Student: The target is RsfS, a bacterial ribosomal silencing factor, and the binder is a nanobody, numbered sequentially along its chain.

Target: MGRPVYNPGRNLPGSARPQRTTARGVGELEPVAYARKAVAVASDKQASDILLLDIRKVGTFADFFVIMTAETQRHMESLSHDLVDVLTTSGASLHHQEGTAAGGWLLLDFGDVIVHLFAPGAREYYQLEGRWSKAKQVVRIQ

Starting nanobody: EVQLVESGGGVVQPGGSLRLSCVASRIPVSRIPLAWYRQTPGNQRDWLATILPNGSISYADSVKGRFTVSRDNAKNTVYLQMNSLRPEDTALYYCRDQLSSYWGQGTLVTVSS

Here is the predicted structure of the unmutated complex.
């Protein structure tokens, strides 16, 4: 079966959604492009269970969630540093960072794109499957 | 899905105090990394404080010492006590589950003479 892989990243056809206005740096990219760049960084740095979720139809806080698992505290620290560096160099602004690698959860708030990093146990602890079950999966990398 | 409802906003004079409430349903507040944010029209949201399930609390530098978060598990409620209010604290205030995809309607705080 040679059908094309799912094509990510579109709003519904014919939908009139006001574009969310946020402060952006020089050389601004669209939110989906920042989300895809976060996926690329995560994949390159060997994070696991990487998800890009389109939450525009189910939420009002942001446009995309990027979720990943880092196997160790040191891995999570390195990954979060690289994510911040790459995205801000590409023009995103880091509005807020919260949590700790030692605590097993980090949140990086880039406005329209929210990045969550989890230790493996933290995904179970927070019961995440029920929280995002209605979001559209755009990318999934095991 | 967690449902959070903010209340307690109003009009106060500079130097005054208000206590905001965030009432949760469907999940205990003790299981939620619950944050307070504020926003004014045309501006990005400001993170103010977070209380974690384990009870750890963190504050933004701009409100540290003036704002206090507390949690009452029996009422499934988190409070934001705001003291020494200033005109720049005027905003729409939200509580949010940091793992959720949305925030609600918020509660308006106006600090004016």
């Amino acid at each position: 079966m040679g059908r094309p892989v799912y094509n990510p990243g579109r709003n519904l056809p014919g939908s009139a959604r006001p574009q969310r206005t946020t402060a952006r740096g020089v050389g601004e990219l669209e939110p989906v492009a920042y989300a895809r760049k976060a996926v690329a960084v995560a994949s390159d740095k060997q994070a696991s269970d990487i998800l890009l979720l389109d939450i525009r139809k189910v939420g009002t806080f942001a446009d995309f969630f990027v979720i990943m698992t880092a196997e160790t505290q040191r891995h999570m620290e390195s990954l979060s540093h690289d994510l911040v560096d790459v995205l801000t160099t590409s023009g995103a602004s880091l509005h807020h960072q919260e949590g700790t690698a030692a605590g097993g959860w980090l949140l990086l708030d880039f406005g329209d794109v929210i990045v969550h990093l989890f230790a493996p146990g933290a995904r179970e602890y927070y019961q995440l499957e029920g929280r995002w079950s209605k979001a559209k999966q755009v990318v999934r990398i095991q | 899905e967690v449902q959070l409802v903010e209340s307690g906003g109003g009009v106060v004079q500079p130097g005054g105090s208000l206590r905001l409430s965030c009432v949760a349903s469907r999940i205990p507040v003790s299981r939620i990394p619950l944050a307070w944010y504020r926003q004014t029209p045309g501006n990005q949201r400001d993170w103010l404080a977070t209380i974690l399930p384990n009870g750890s609390i963190s504050y933004a530098d701009s409100v540290k010492g003036r704002f206090t978060v507390s949690r009452d598990n029996a009422k499934n409620t988190v409070y934001l006590q705001m003291n020494s209010l200033r005109p720049e604290d005027t905003a729409l205030y939200y509580c949010r589950d940091q793992l959720s995809s949305y925030w609600g309607q918020g509660t308006l705080v106006t600090v004016s003479s």

What is the site like?

Tutor: Strands of the target present Glu98, Trp105, Asp109 and Phe118, helices add Tyr126, Leu128 and Arg131, and loops supply Phe61 and Trp132. Every structure and binding verdict here comes from computation, not experiment. Each step is compared with the parent, the best design so far.

Student: Which direction does predicted binding move with R31Y?

Tutor: Sharply downward. The binder's Arg31, in CDR1, only grazes the target's Gln127 and Arg131, yet tyrosine leaves no reliable pose. Such light contacts don't explain the loss.

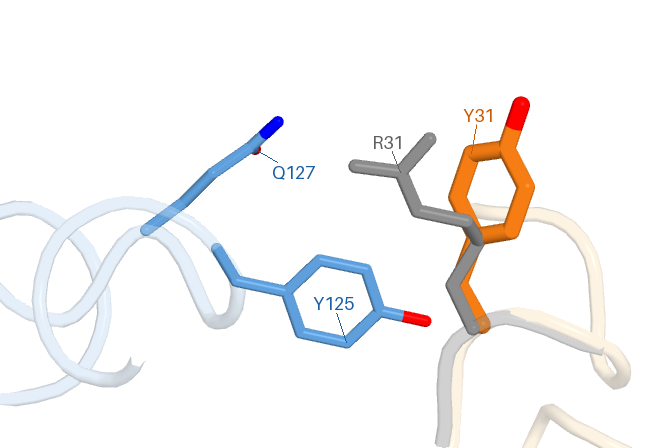
R31Y overlaid on the parent's pose near Tyr125 and Gln127, with the old side chain gray, the new one orange and target residues blue. Dashes in these pictures mark polar contacts in a single prediction; the text follows the consensus of the predictions, so the two can differ.

Student: Does S100R raise, lower or preserve predicted binding?

Tutor: It lowers it greatly. Ser100 in CDR3 just brushes the target's Phe65, and with arginine the complex can't be placed confidently. A long, charged side chain may not fit there.

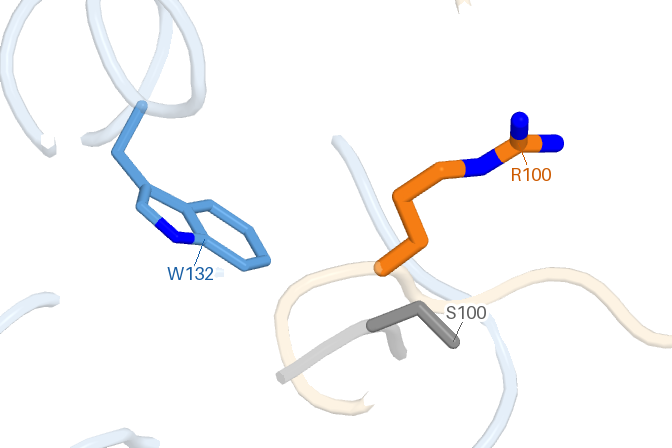
S100R beside the target's Trp132.

Student: Suppose we swap in R96I+L99T. Is that a predicted upgrade?

Tutor: No, a large downgrade. Both sit in CDR3. Isoleucine rests on the target's Phe61, as Arg96 does. Leu99 nestles among the target's Trp105, Phe118, Tyr126, Leu128 and Arg131; threonine gains a hydrogen bond to Arg131 but gives up Phe118 and Leu128. The pose shifts, breaking hydrogen bonds to the target's His95 and Glu98. Lost hydrophobic packing is a plausible cause, though this step can't separate the two changes.

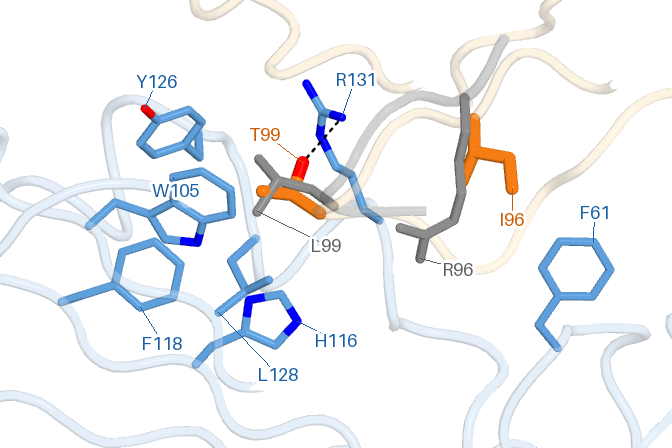
R96I+L99T with target residues including Phe61, Trp105, Phe118 and Leu128.

Student: Is the N54D+S58T variant predicted to be a stronger binder?

Tutor: Yes, stronger, and it becomes the parent. Neither CDR2 position touches the target steadily, before or after. The binder's Ser101 gains packing on the target's Phe65, but the contacts offer no clear explanation, and neither change can be credited alone.

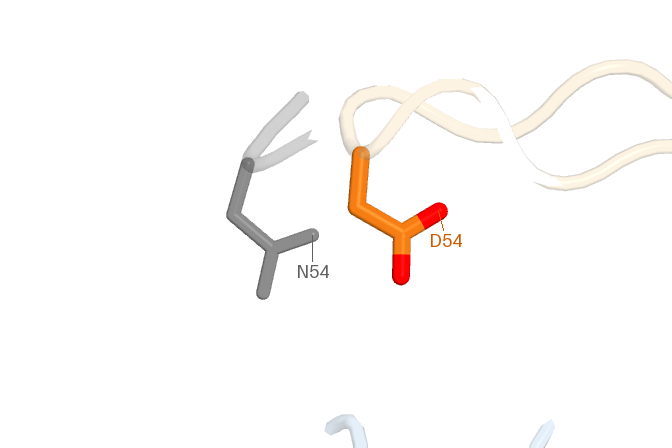
N54D, with no target residue close enough to draw.

Student: Which way does S100D move the prediction?

Tutor: Downward. Aspartate trades serine's light touch on the target's Phe65 for a salt bridge with its Arg131, and the pose shifts. An attractive new pair doesn't guarantee a gain. Since arginine also fares badly, this position may prefer something small and neutral.

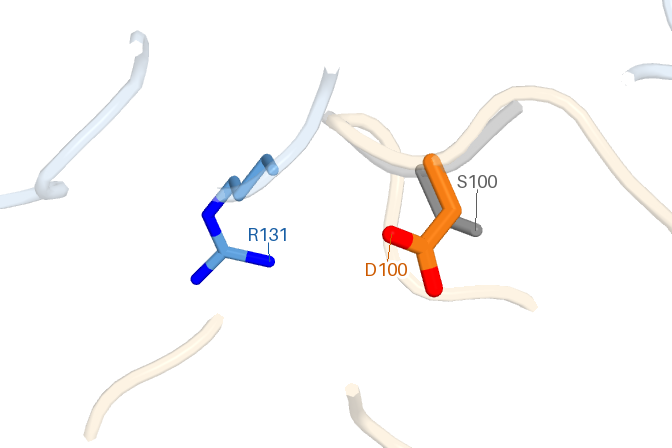
S100D beside the target's Arg131.

Student: Is I32L expected to raise, lower or preserve binding?

Tutor: To lower it. Either side chain at this CDR1 position scarcely reaches the target's Arg131, but the pose moves. Isoleucine's branching near the backbone might help shape the loop; the contacts don't say.

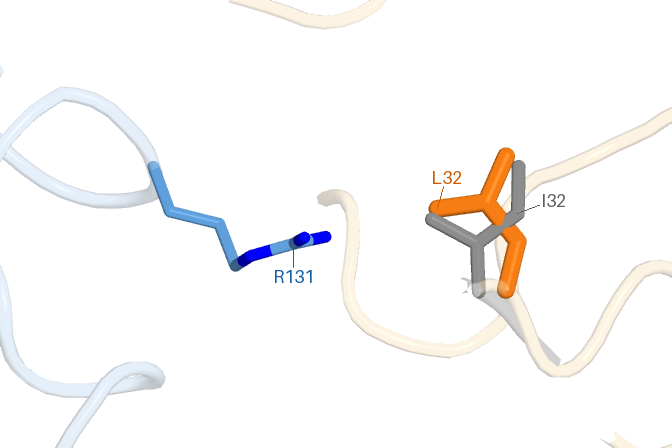
I32L near the target's Arg131.

Student: Would swapping in R31M+L99W be an upgrade in the model?

Tutor: No, a steep downgrade. In this parent, Arg31 skims the target's Tyr125 and Tyr126, while Leu99 sits against Trp105, Phe118, Tyr126 and Arg131. The variant has no dependable pose. Tryptophan may overfill leucine's space, but the other replacement of Arg31 also loses the pose, so either change could be responsible.

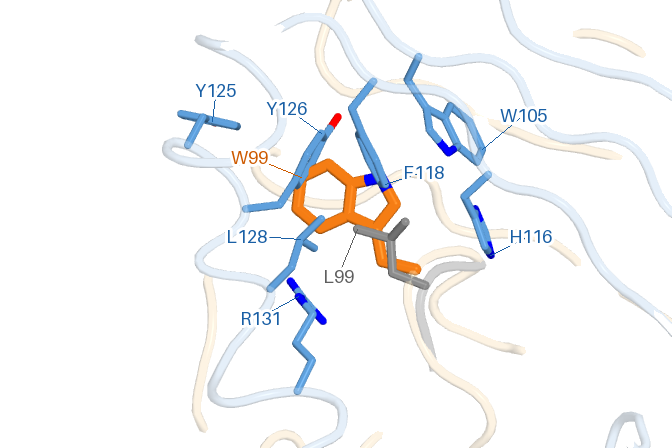
L99W overlaid on the parent's pose among target residues including Trp105, Phe118 and Tyr126.

Student: Does L52K make a stronger predicted binder?

Tutor: No, a much weaker one. Leu52 in CDR2 lies against the target's Trp105, and lysine yields no trustworthy pose. That aromatic surface probably wants a nonpolar partner.

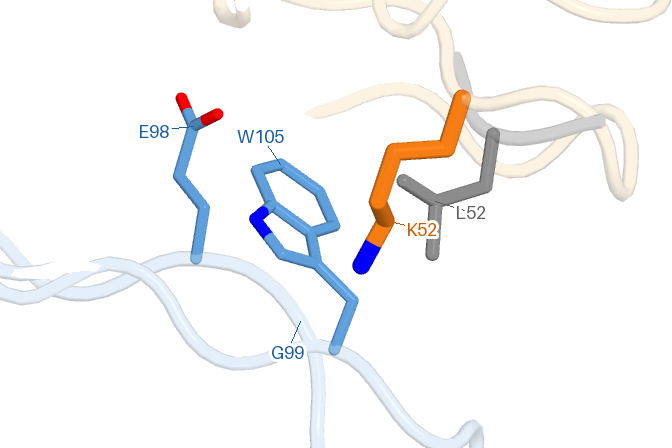
L52K near the target's Glu98, Gly99 and Trp105.

Student: Where does computed binding go with T50N?

Tutor: Far down. Thr50 in CDR2 packs against and hydrogen-bonds to the target's Glu98. Asparagine does both too, but the pose shifts and the binder's Ser101 leaves the target's Phe65. Threonine's exact shape seems to matter.

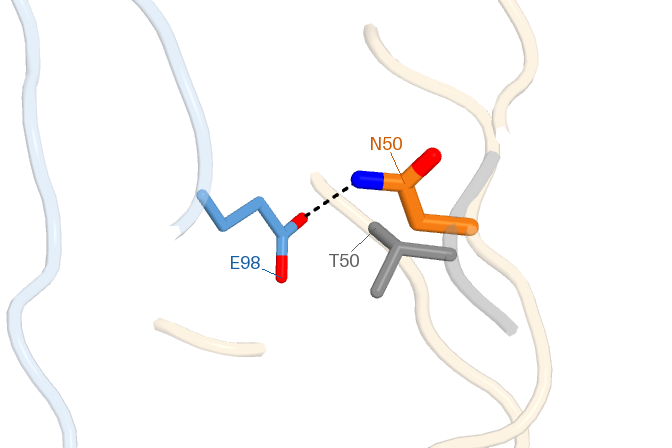
T50N beside the target's Glu98.

Student: Does L99V raise, lower or preserve modelled binding?

Tutor: It lowers it heavily. Valine keeps the target's Trp105 and Tyr126 and picks up Leu128, but loses Phe118 and Arg131. Its backbone hydrogen bond moves from Trp132 to His116, and the binder's Ser100 bonds to Trp132 instead. In the shifted pose, framework Arg45 loses its salt bridge to the target's Asp109 and two hydrogen bonds. Like threonine, valine may be too short to fill this spot.

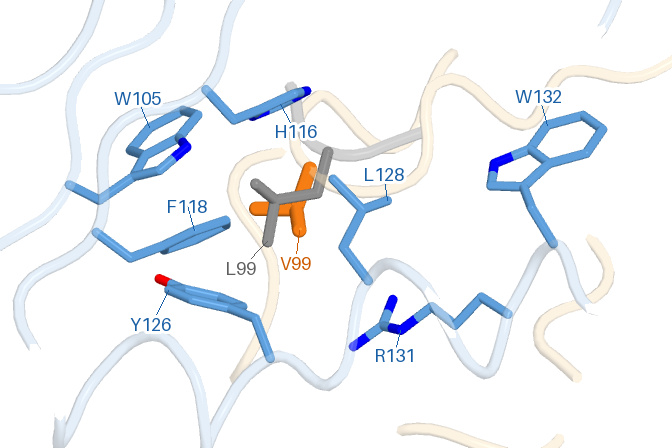
L99V among target residues including Trp105, His116, Phe118 and Tyr126.

Student: Suppose we put in L52N. A predicted upgrade?

Tutor: No, a major downgrade. Asparagine hardly reaches the target's Trp105, the pose moves, and the binder's Gln98 stops packing against the target's Glu98. Together with lysine, this suggests that polar groups can't replace leucine's hydrophobic contact.

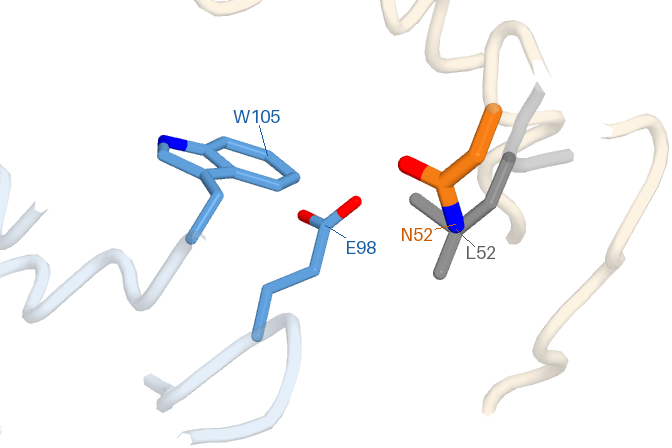
L52N near the target's Glu98 and Trp105.

Student: Is L34M expected to bind more strongly?

Tutor: Yes, and it is the new parent. Neither leucine nor methionine at this CDR1 position holds a steady target contact, though the pose shifts. The effect may come through the nanobody's internal packing, but the contacts don't establish that.

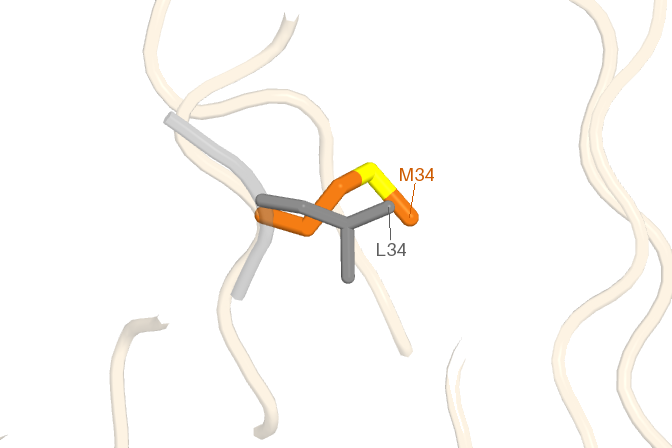
L34M, with no target residue near enough to show.

Student: Which direction does the prediction take with S101G?

Tutor: Upward, so it is carried forward too. Ser101 in CDR3 leans on the target's Ile55, whereas glycine only brushes Phe61 and Phe65. The binder resettles: its Ile27 meets the target's Arg131, its Arg96 forms a salt bridge with Asp109, and its Leu99 backbone bonds to His116. Framework Tyr37 and Arg45 let go of the target's Phe61. Glycine's flexibility may be what allows this exchange.

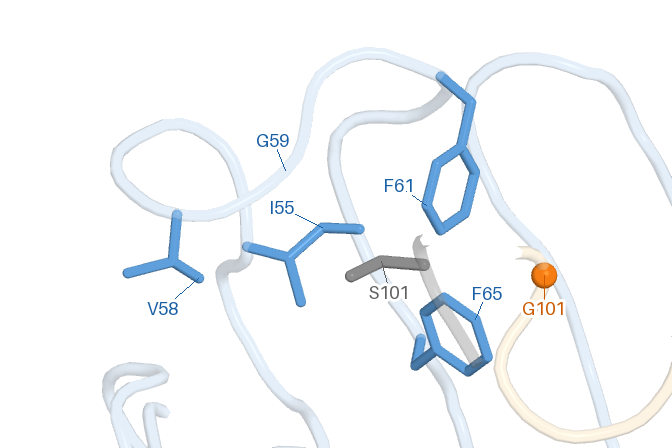
S101G near target residues including Ile55, Phe61 and Phe65.

Student: Should we expect T50S to raise, lower or preserve binding?

Tutor: To lower it substantially. Serine keeps the hydrogen bond to the target's Glu98 but not the packing. The pose shifts, and the binder's Leu52 comes off the target's Trp105. With the asparagine result, this suggests the site needs threonine's compact pairing of hydroxyl and methyl.

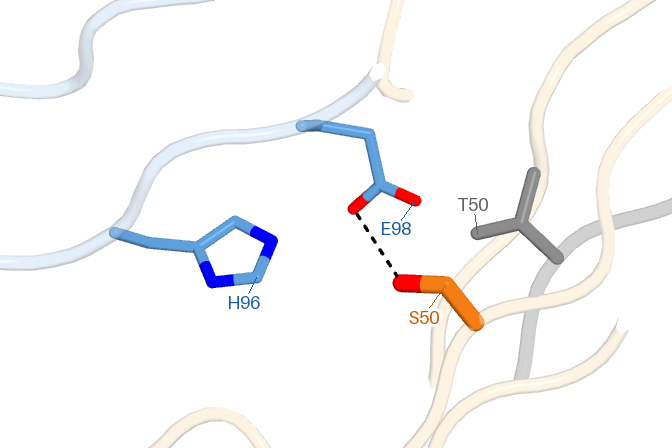
T50S near the target's His96 and Glu98.

Student: Would R96T count as an upgrade in the predictions?

Tutor: No, a downgrade. Threonine gives up arginine's salt bridge with the target's Asp109 and rests on Phe61. As the pose shifts, the binder's Arg45 takes over that bridge and gains two hydrogen bonds, but its Gln98 loses the target's Trp105, and its Leu99 loses Phe118 and the bond to His116. Arg96 may help keep CDR3 seated.

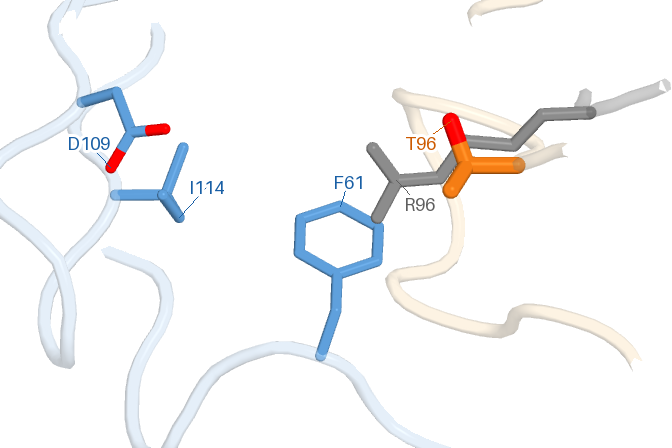
R96T near the target's Phe61, Asp109 and Ile114.

Student: Which design is best overall?

Tutor: The one carrying L34M+N54D+S58T+S101G. It is predicted to bind far better than the start, with a confidently modelled interface.

Final nanobody: EVQLVESGGGVVQPGGSLRLSCVASRIPVSRIPMAWYRQTPGNQRDWLATILPDGSITYADSVKGRFTVSRDNAKNTVYLQMNSLRPEDTALYYCRDQLSGYWGQGTLVTVSS

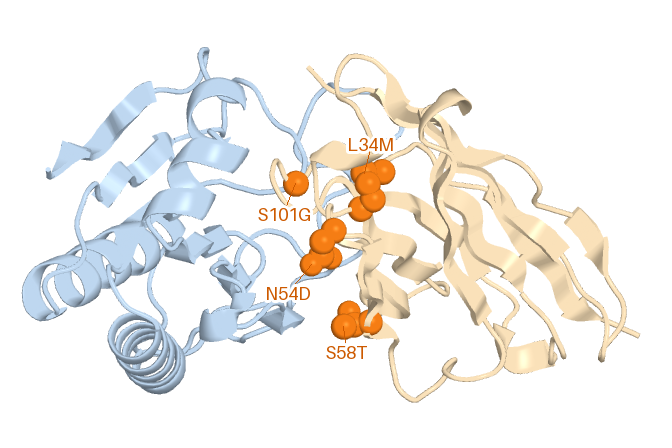
The final complex, with the target pale blue, the binder pale orange and the side chains that differ from the start as orange spheres.

Student: What does this target want from a binder?

Tutor: The predictions favor well-fitted hydrophobic side chains on its aromatic patch: the binder's Leu99 against Phe118, Tyr126 and Leu128, and Leu52 against Trp105. The binder's Pro33 and Pro53 add packing there, while its Tyr102 and Trp103 cover the target's Phe61, though those positions are untested.

Among polar contacts, they favor Thr50 at the target's Glu98 and Arg96 at its Asp109. The binder's Gln98 also bonds to Glu98, and its Asp97 and Ser100 engage the target's Arg131. Glycine is preferred at binder position 101, alongside Met34 and the Asp54 and Thr58 pair, which make no steady contact.

They argue against shortening Leu99, making position 52 polar, charging position 100, or replacing Thr50 even with a close relative. Lightly touching residues such as Arg31 and Ile32 also call for caution.